# Nanobody mutations at a metallophosphoesterase surface

The starting design is a nanobody that lays its third hypervariable loop, CDR3, and the neighbouring framework face against a metallophosphoesterase. Plausible as they may be, all structures and binding effects described here are computed, and none is measured.

Target sequence: MTVWWTSDTHFSHANIIEYCNRPFRDVQEMNEALIEKWNSTVAADDVVFHLGDLALGHDIGRQIALTAELHGDKRLVRGNHDRIAESFAGRRNAAGFSRMYEDAGWIILPEQFEHSIGAHRVLVCHFPYIGDSKDHDRYLTYRPVDKGLPIIHGHVHNEFVERGRQFNVGVDVRQYAPVGESVILRWLEGLISKSEIE

Starting nanobody: QLQLVESGGGLVQAGGSLRLSCTASGSQSQHGWFRQGPGKEREFVAVINSSGSPTYYVDSVKGRFTISRDNAKNTLYLQMNSLKSEDTAVYYCAAQARRGKRSGLYWGKGTRVTVSS

In silico complex, binder last:
């Protein structure tokens, strides 16, 4: 059993291909590539934390249903686009909206929480403490308060891979595949070693 | 066919305790407890990794509830202590299972917990 981390897949989101310079001709090619990369990486009994912005598009139910093909024990921390899609569906359909994720095998987790990777405590959130894919930080009211923990996050796409105590798991900087928790653990150990030298 | 059977619910006074159980027919697939209070959406209560370690509790139950699993019995537990009226809900056990190439999250029928003041 291995633990994997990812975010910002943006299944079926045509504009993300241009915005992030993704090497796909269209959403069909992108979706197929994302599924293939995931399923060739993640075993059926593995755990995957997806830190948000799973899918976007007009027919959101169909886009979410596509993710039922993804392997592993799938856990979703919702991002800004996940919230926008839910809000667009309306209050009348709120329970039905959560059901779409659950029917595709997702356990919806809180929007932020503390977690342990090896002996290290980390914060998990879609948003970093600081940073955005735009020229300024959006969504300030959703940003976690920085109390010193390293943070595992998404949201920033290509802006950075790692910055200080922030580790970006988004597909745009991880070759469109989930990243193994051992990679995060090595990064965490590097943070401690750097602190001890200085 | 995956079947999830919750038990252990009932009427209890505030400050009391209950232990919920969930047994699954077939594979090891229980992953968490959820609840739905009157007029509210279903929410996570606790989730556990396949290795048996807790990964999350909703803030309102931290320090009072403990999730655990017995893989030999294919059973998931929720120990609920220091119960409050706000804990009144139908509690659901949930499990992930695959059918062919597709995965899905499945629930039992739930067990009712009523906390009286």
């Amino acid at each position: 059993m291995t633990v994997w981390w990812t975010s910002d897949t943006h299944f079926s989101h045509a504009n993300i291909i241009e915005y992030c310079n993704r090497p796909f001709r269209d959403v069909q090619e992108m979706n197929e590539a994302l599924i293939e990369k995931w399923n060739s990486t993640v075993a059926a009994d593995d755990v995957v934390f997806h830190l948000g912005d799973l899918a976007l598009g007009h027919d959101i139910g169909r886009q979410i249903a596509l993710t039922a093909e993804l392997h592993g024990d799938k856990r979703l921390v919702r991002g800004n686009h996940d919230r926008i899609a839910e809000s667009f569906a309306g209050r009348r359909n709120a329970a039905g909206f959560s059901r779409m994720y659950e029917d595709a095998g997702w356990i919806i987790l809180p929007e932020q929480f503390e977690h342990s990777i090896g002996a290290h405590r980390v914060l998990v959130c879609h948003f970093p403490y600081i940073g955005d894919s735009k020229d300024h930080d959006r969504y300030l009211t959703y940003r976690p308060v920085d109390k010193g923990l390293p943070i595992i996050h998404g949201h920033v796409h290509n802006e950075f891979v790692e910055r200080g105590r922030q580790f970006n798991v988004g597909v745009d900087v991880r070759q469109y595949a989930p990243v193994g928790e051992s990679v995060i653990l090595r990064w965490l150990e590097g943070l401690i070693s750097k602190s001890e030298i200085e | 066919q995956l079947q999830l059977v919750e038990s252990g619910g009932g009427l209890v006074q505030a400050g009391g305790s209950l232990r919920l159980s969930c047994t699954a027919s077939g594979s090891q697939s229980q992953h968490g407890w959820f609840r739905q209070g009157p007029g509210k959406e279903r929410e996570f209560v606790a989730v556990i990794n396949s290795s048996g370690s807790p990964t999350y509790y909703v803030d309102s139950v931290k320090g009072r509830f403990t999730i655990s699993r017995d893989n030999a019995k294919n059973t998931l537990y929720l120990q609920m202590n220091s119960l409050k009226s706000e804990d009144t809900a139908v509690y659901y056990c949930a499990a992930q299972a695959r059918r062919g190439k597709r995965s899905g999250l499945y629930w039992g029928k739930g067990t009712r917990v009523t906390v009286s003041s």

Numbering runs sequentially along each chain and follows no antibody scheme. Nanobody R102 and S103 sit against the target helix carrying A65 and A68, while nanobody Q96 reaches target D73 and G105. Target E102 forms a salt bridge with nanobody R42 and also meets nanobody L105 and W107. Nearby, target I107 offers a nonpolar surface to nanobody V47 and L105.

Each step makes one mutation in the parent sequence, the best nanobody so far, and is compared with that parent.

## L105→Y

What happens when this leucine becomes a tyrosine?

Prediction: The mutation is predicted to be severely damaging. L105 pairs its backbone with that of target E102 and rests against target E102 and I107, whereas the tyrosine variant has no reliable placement on the target. The larger, more polar ring probably fits this space poorly, and leucine stays.

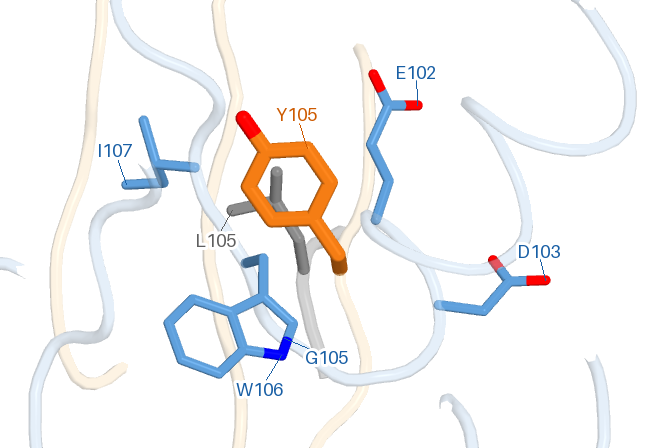
L105→Y is shown with the old side chain in gray, the new one in orange, and target residues including E102 and I107 in blue. The close-ups each come from a single predicted structure, whose polar contacts are dashed; a bond that most other predictions lack is treated as absent in the text.

## K101→R

Does it matter which basic residue occupies position 101?

Prediction: Arginine is predicted to be tolerated, with no real gain. Either side chain only grazes target A68 and E69, and the positive charge is preserved. Nanobody F44 picks up a contact with target P110, but the parent sequence keeps lysine.

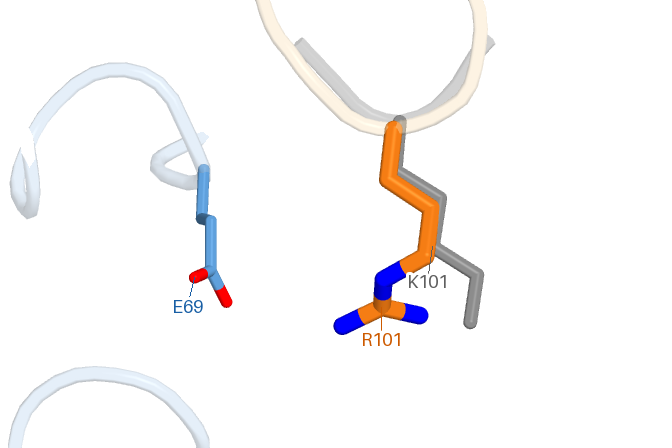
K101→R appears beside target E69.

## R102→H

How does histidine compare with arginine here?

Prediction: A steep drop in affinity is expected. R102 lies against target A68 and hydrogen-bonds to the backbone of target A65. With histidine, no dependable complex emerges, perhaps because a short, mostly neutral ring cannot replace a long, positively charged chain along this helix. Arginine is retained.

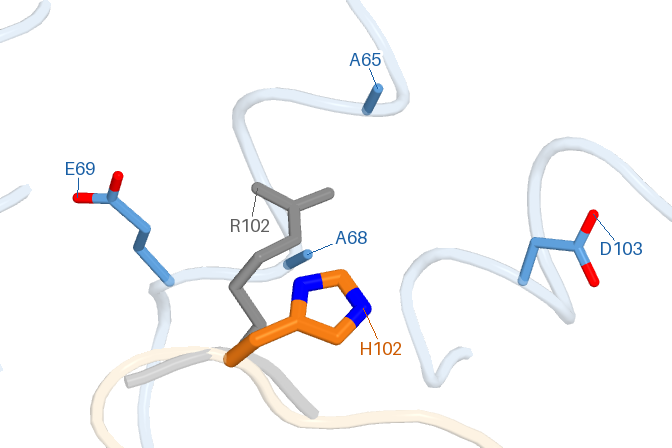
R102→H is drawn with target A65, A68, E69 and D103.

## V47→F

What does an aromatic ring do at this framework position?

Prediction: It is predicted to diminish binding greatly. Nanobody V47 nestles against target I107, while the phenylalanine variant cannot be positioned with confidence. Both residues are hydrophobic, so size or shape is the likely difficulty, and valine remains.

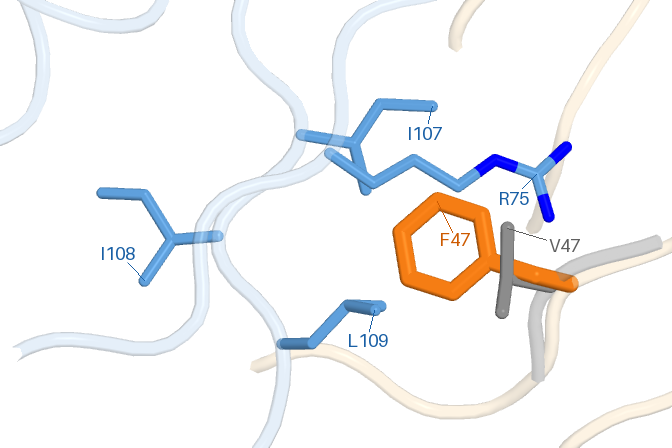
V47→F is overlaid on the parent's pose, near target R75, I107, I108 and L109.

## T55→K

What follows from placing a positive charge at position 55?

Prediction: Affinity is expected to stay about the same. Neither threonine nor lysine keeps up a contact with the target, which may explain the indifference. Nanobody F44 again comes against target P110, and the parent sequence is unchanged.

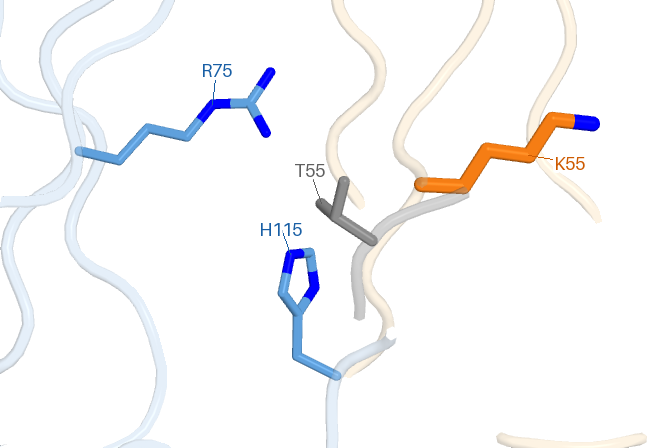
T55→K is shown with target R75 and H115.

## R98→A

How does the design respond when this arginine is trimmed to alanine?

Prediction: This step is predicted to be highly damaging. R98 only brushes the target stretch from A68 to H71, yet the alanine variant finds no trustworthy binding arrangement. Such faint contacts do not explain so large a loss. The mutation is dropped.

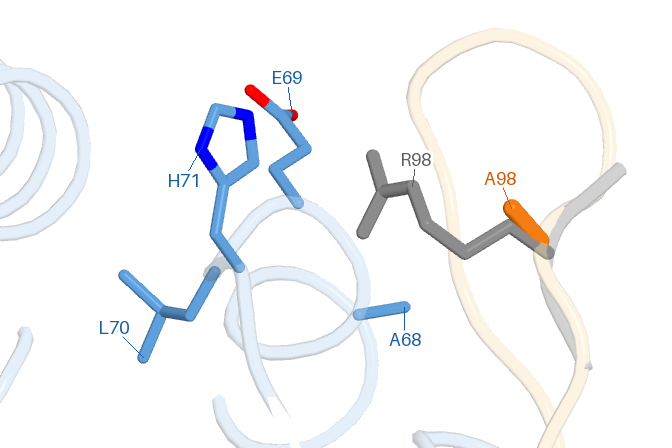
R98→A is pictured alongside target A68, E69, L70 and H71.

## Q96→E

What is the effect of exchanging this amide for an acid?

Prediction: The exchange is expected to reduce affinity sharply. Q96 leans on target D73 and hydrogen-bonds to the backbone of target G105; with glutamate, the nanobody's placement becomes uncertain. Glutamate lacks the amide's hydrogen-bond donor and would bring a negative charge close to target D73, and either could be responsible. Glutamine stays.

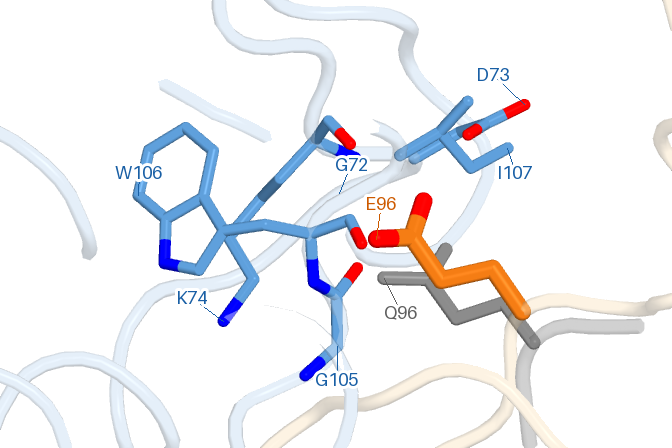
Q96→E is overlaid on the parent's pose, with target residues including G72, D73, K74 and G105.

## H31→G

What happens when position 31 has no side chain?

Prediction: Glycine is predicted to boost binding greatly. H31 has no lasting contact with the target, and G31 merely skims target I107. The gains appear elsewhere: nanobody Q30 now hydrogen-bonds through its backbone to target D73 and also bonds to the backbone of target K74, while nanobody V47 meets target R75.

Removing the ring, or freeing the backbone, plausibly lets the first hypervariable loop, CDR1, settle onto the target. This variant becomes the parent sequence.

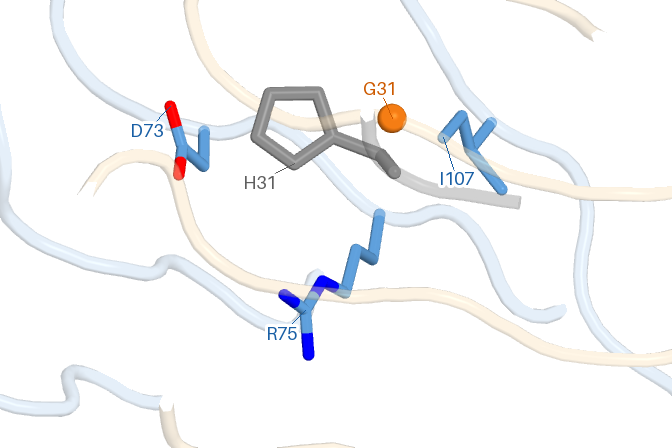
H31→G is shown near target D73, R75 and I107.

## R98→W

How does tryptophan fare at position 98?

Prediction: It is expected to enhance affinity. In the current parent, R98 hydrogen-bonds to the backbone of target L70. Tryptophan trades that bond for packing against target H71, whose ring may suit a broad aromatic partner.

Taken with the alanine result in the earlier parent, this suggests that the position needs bulk more than charge. W98 joins G31 in the parent sequence.

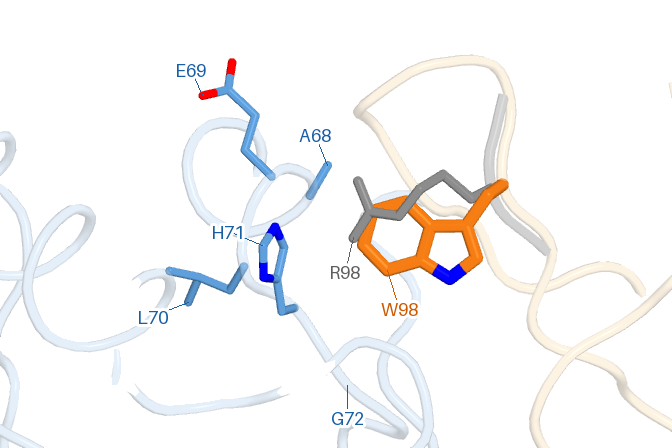
R98→W is drawn beside the target stretch from A68 to G72, including H71.

## G104→S

What does a small polar side chain do in place of this glycine?

Prediction: Serine is predicted to be tolerated. G104 makes only glancing contact with target residues E102 to G105, whereas serine hydrogen-bonds to the backbone of target D103. Meanwhile nanobody S103 loses its bond to the backbone of target A104, so gain and loss may cancel. Glycine is kept.

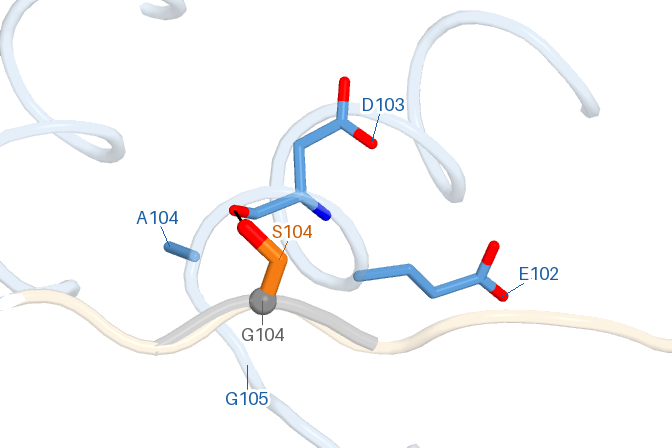
G104→S appears with target E102, D103, A104 and G105.

## Q96→H

How does histidine serve at position 96?

Prediction: A large reduction in affinity is expected. In this parent, Q96 hydrogen-bonds to the backbones of target G72 and K74 and rests on target G105. Histidine keeps the packing but loses the hydrogen bonds. Together with the glutamate result, this points to a need for glutamine's particular reach and bonding pattern, and Q96 remains.

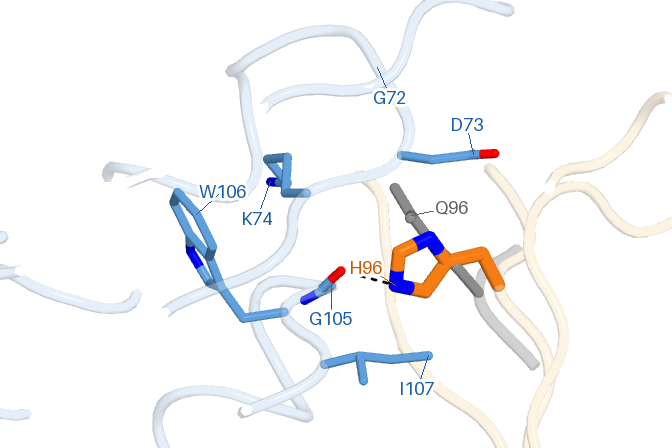
Q96→H is shown among target residues including G72, K74 and G105.

## S51→D

What comes of putting an acid at position 51?

Prediction: Predicted binding hardly changes. S51 lightly touches target D45, and aspartate places a like charge near it. Nanobody S103 also loses its bond to the backbone of target A104. The repulsion may be softened by water at the edge of the interface. Serine stays in the parent sequence.

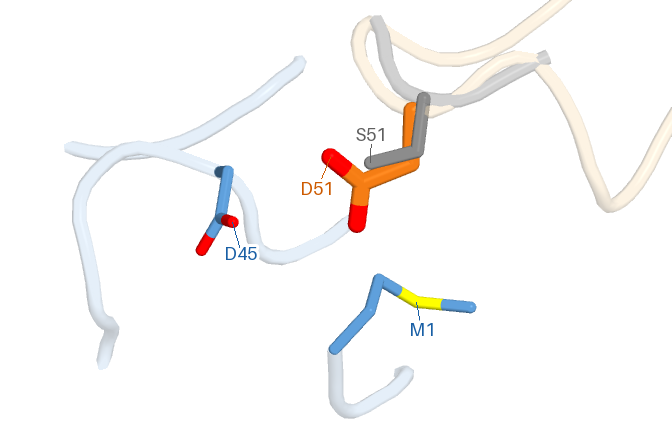
S51→D is pictured with target M1 and D45.

## K101→Y

What if this lysine becomes aromatic?

Prediction: Tyrosine is predicted to diminish binding drastically. K101 scarcely reaches target A68 and E69, but the variant has no well-defined position on the target, so the contacts leave the loss unexplained. Since arginine is tolerated in the earlier parent, positive charge or flexibility may matter here. Lysine is retained.

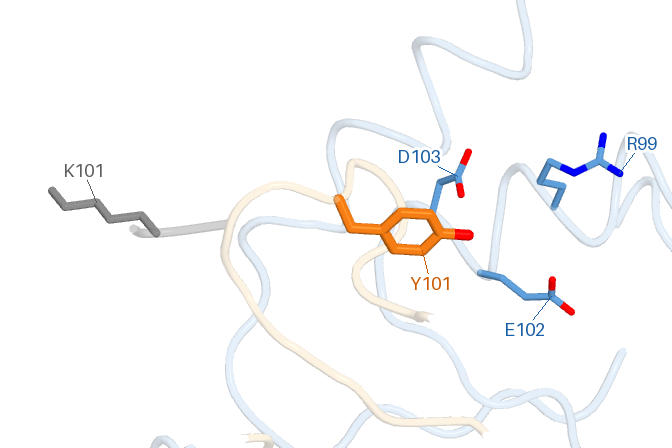
K101→Y is overlaid on the parent's pose, with target R99, E102 and D103.

## R102→K

How does lysine compare with arginine at position 102?

Prediction: The swap is predicted to be neutral. Lysine still lies against target A68, although the hydrogen bond to the backbone of target A65 disappears. Set beside the histidine result, this suggests that a long, positive side chain matters more than that bond. The parent keeps arginine.

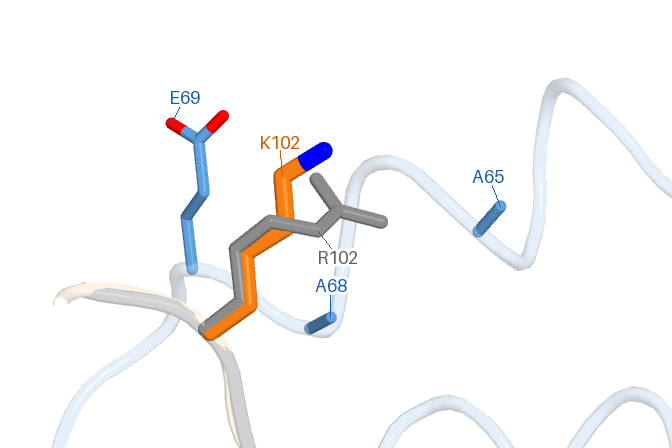
R102→K is drawn with target A65, A68 and E69.

## S29→V

What does a branched, nonpolar residue do in this part of CDR1?

Prediction: Valine is expected to reduce affinity. S29 just brushes target D73, and valine has no persistent target contact. Next door, nanobody Q30 loses its backbone hydrogen bond to target D73, possibly because the branched side chain shifts the loop. The mutation is not carried forward.

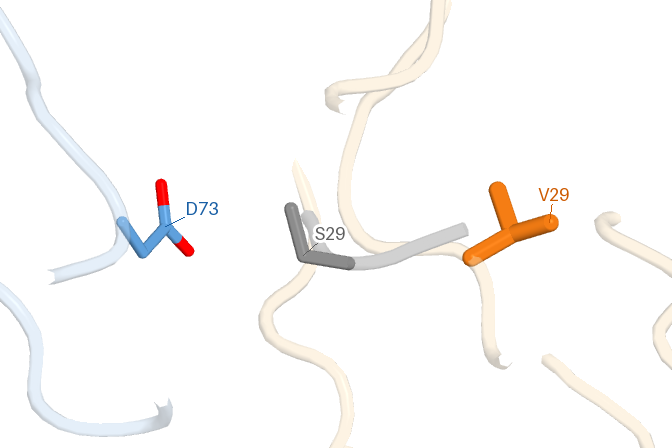
S29→V is shown near target D73.

## G104→K

How does position 104 respond to a long, basic side chain?

Prediction: Little change in affinity is expected. Where glycine only skirts the target, lysine lies against target D103, though without a salt bridge. As with serine, there seems to be room for a side chain but little reward for it, and glycine stays.

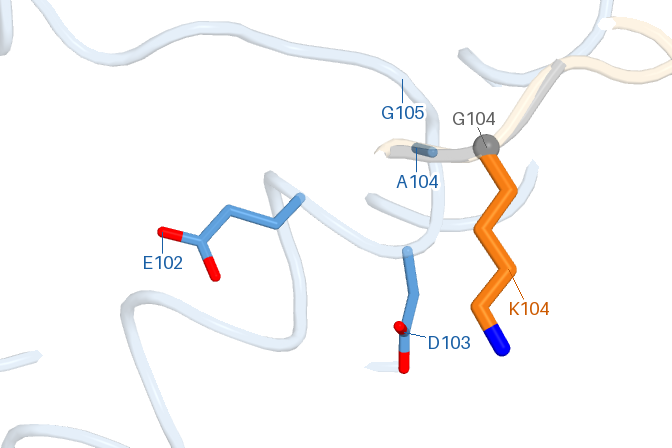
G104→K appears beside target E102, D103, A104 and G105.

## S53→R

What happens when this serine becomes an arginine?

Prediction: The mutation is predicted to be tolerated, without benefit. Both residues make only fleeting contact with target M1, so the extra length and charge probably remain in solvent. The parent sequence stands.

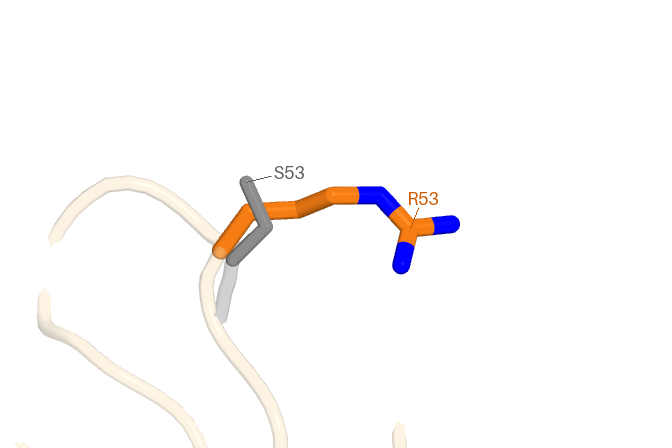
S53→R is shown alone, with no target residue close enough to draw.

## The resulting design

The best design carries H31→G and R98→W. It is predicted to bind far better than the starting nanobody, and its interface is modelled with confidence.

Final nanobody: QLQLVESGGGLVQAGGSLRLSCTASGSQSQGGWFRQGPGKEREFVAVINSSGSPTYYVDSVKGRFTISRDNAKNTLYLQMNSLKSEDTAVYYCAAQAWRGKRSGLYWGKGTRVTVSS

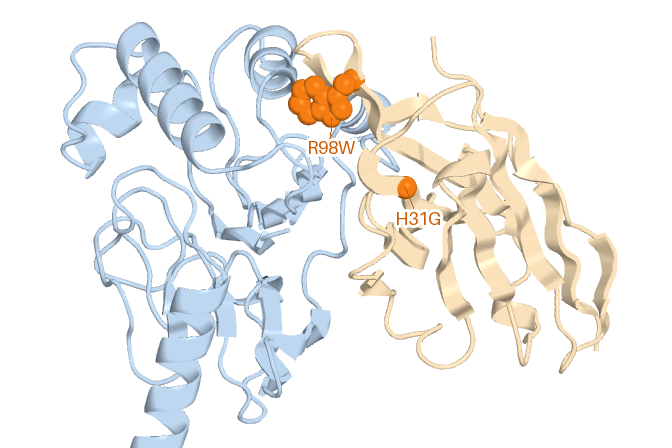
The whole complex shows the target in pale blue and the nanobody in pale orange, with orange spheres marking H31→G and R98→W.

## What this target wants from a binder

The predictions favor a CDR3 that combines hydrogen bonds to the target backbone with well-fitted packing. On the nanobody, that means glutamine at 96 for the backbones of target G72 and K74, a large residue at 98, preferably tryptophan against target H71, and arginine or lysine at 102 along target A68. A basic residue is also favored at 101, despite its faint contacts. Nanobody S103 and L105 pair backbone to backbone with target A68 and E102, respectively.

Around target I107, the predictions favor moderate aliphatic side chains, valine at nanobody position 47 and leucine at 105. In CDR1 they favor serine at 29 and glycine at 31, which appear to help nanobody Q30 engage target D73 and K74. Nanobody R42 and W107 also contact target E102, though no step tests them.

The mutations to avoid are the aromatic replacements tried at nanobody positions 47, 101 and 105, histidine at 31, 96 or 102, glutamate at 96, alanine at 98 and valine at 29. Positions 51, 53, 55 and 104 accept the mutations tried, with no predicted gain in binding.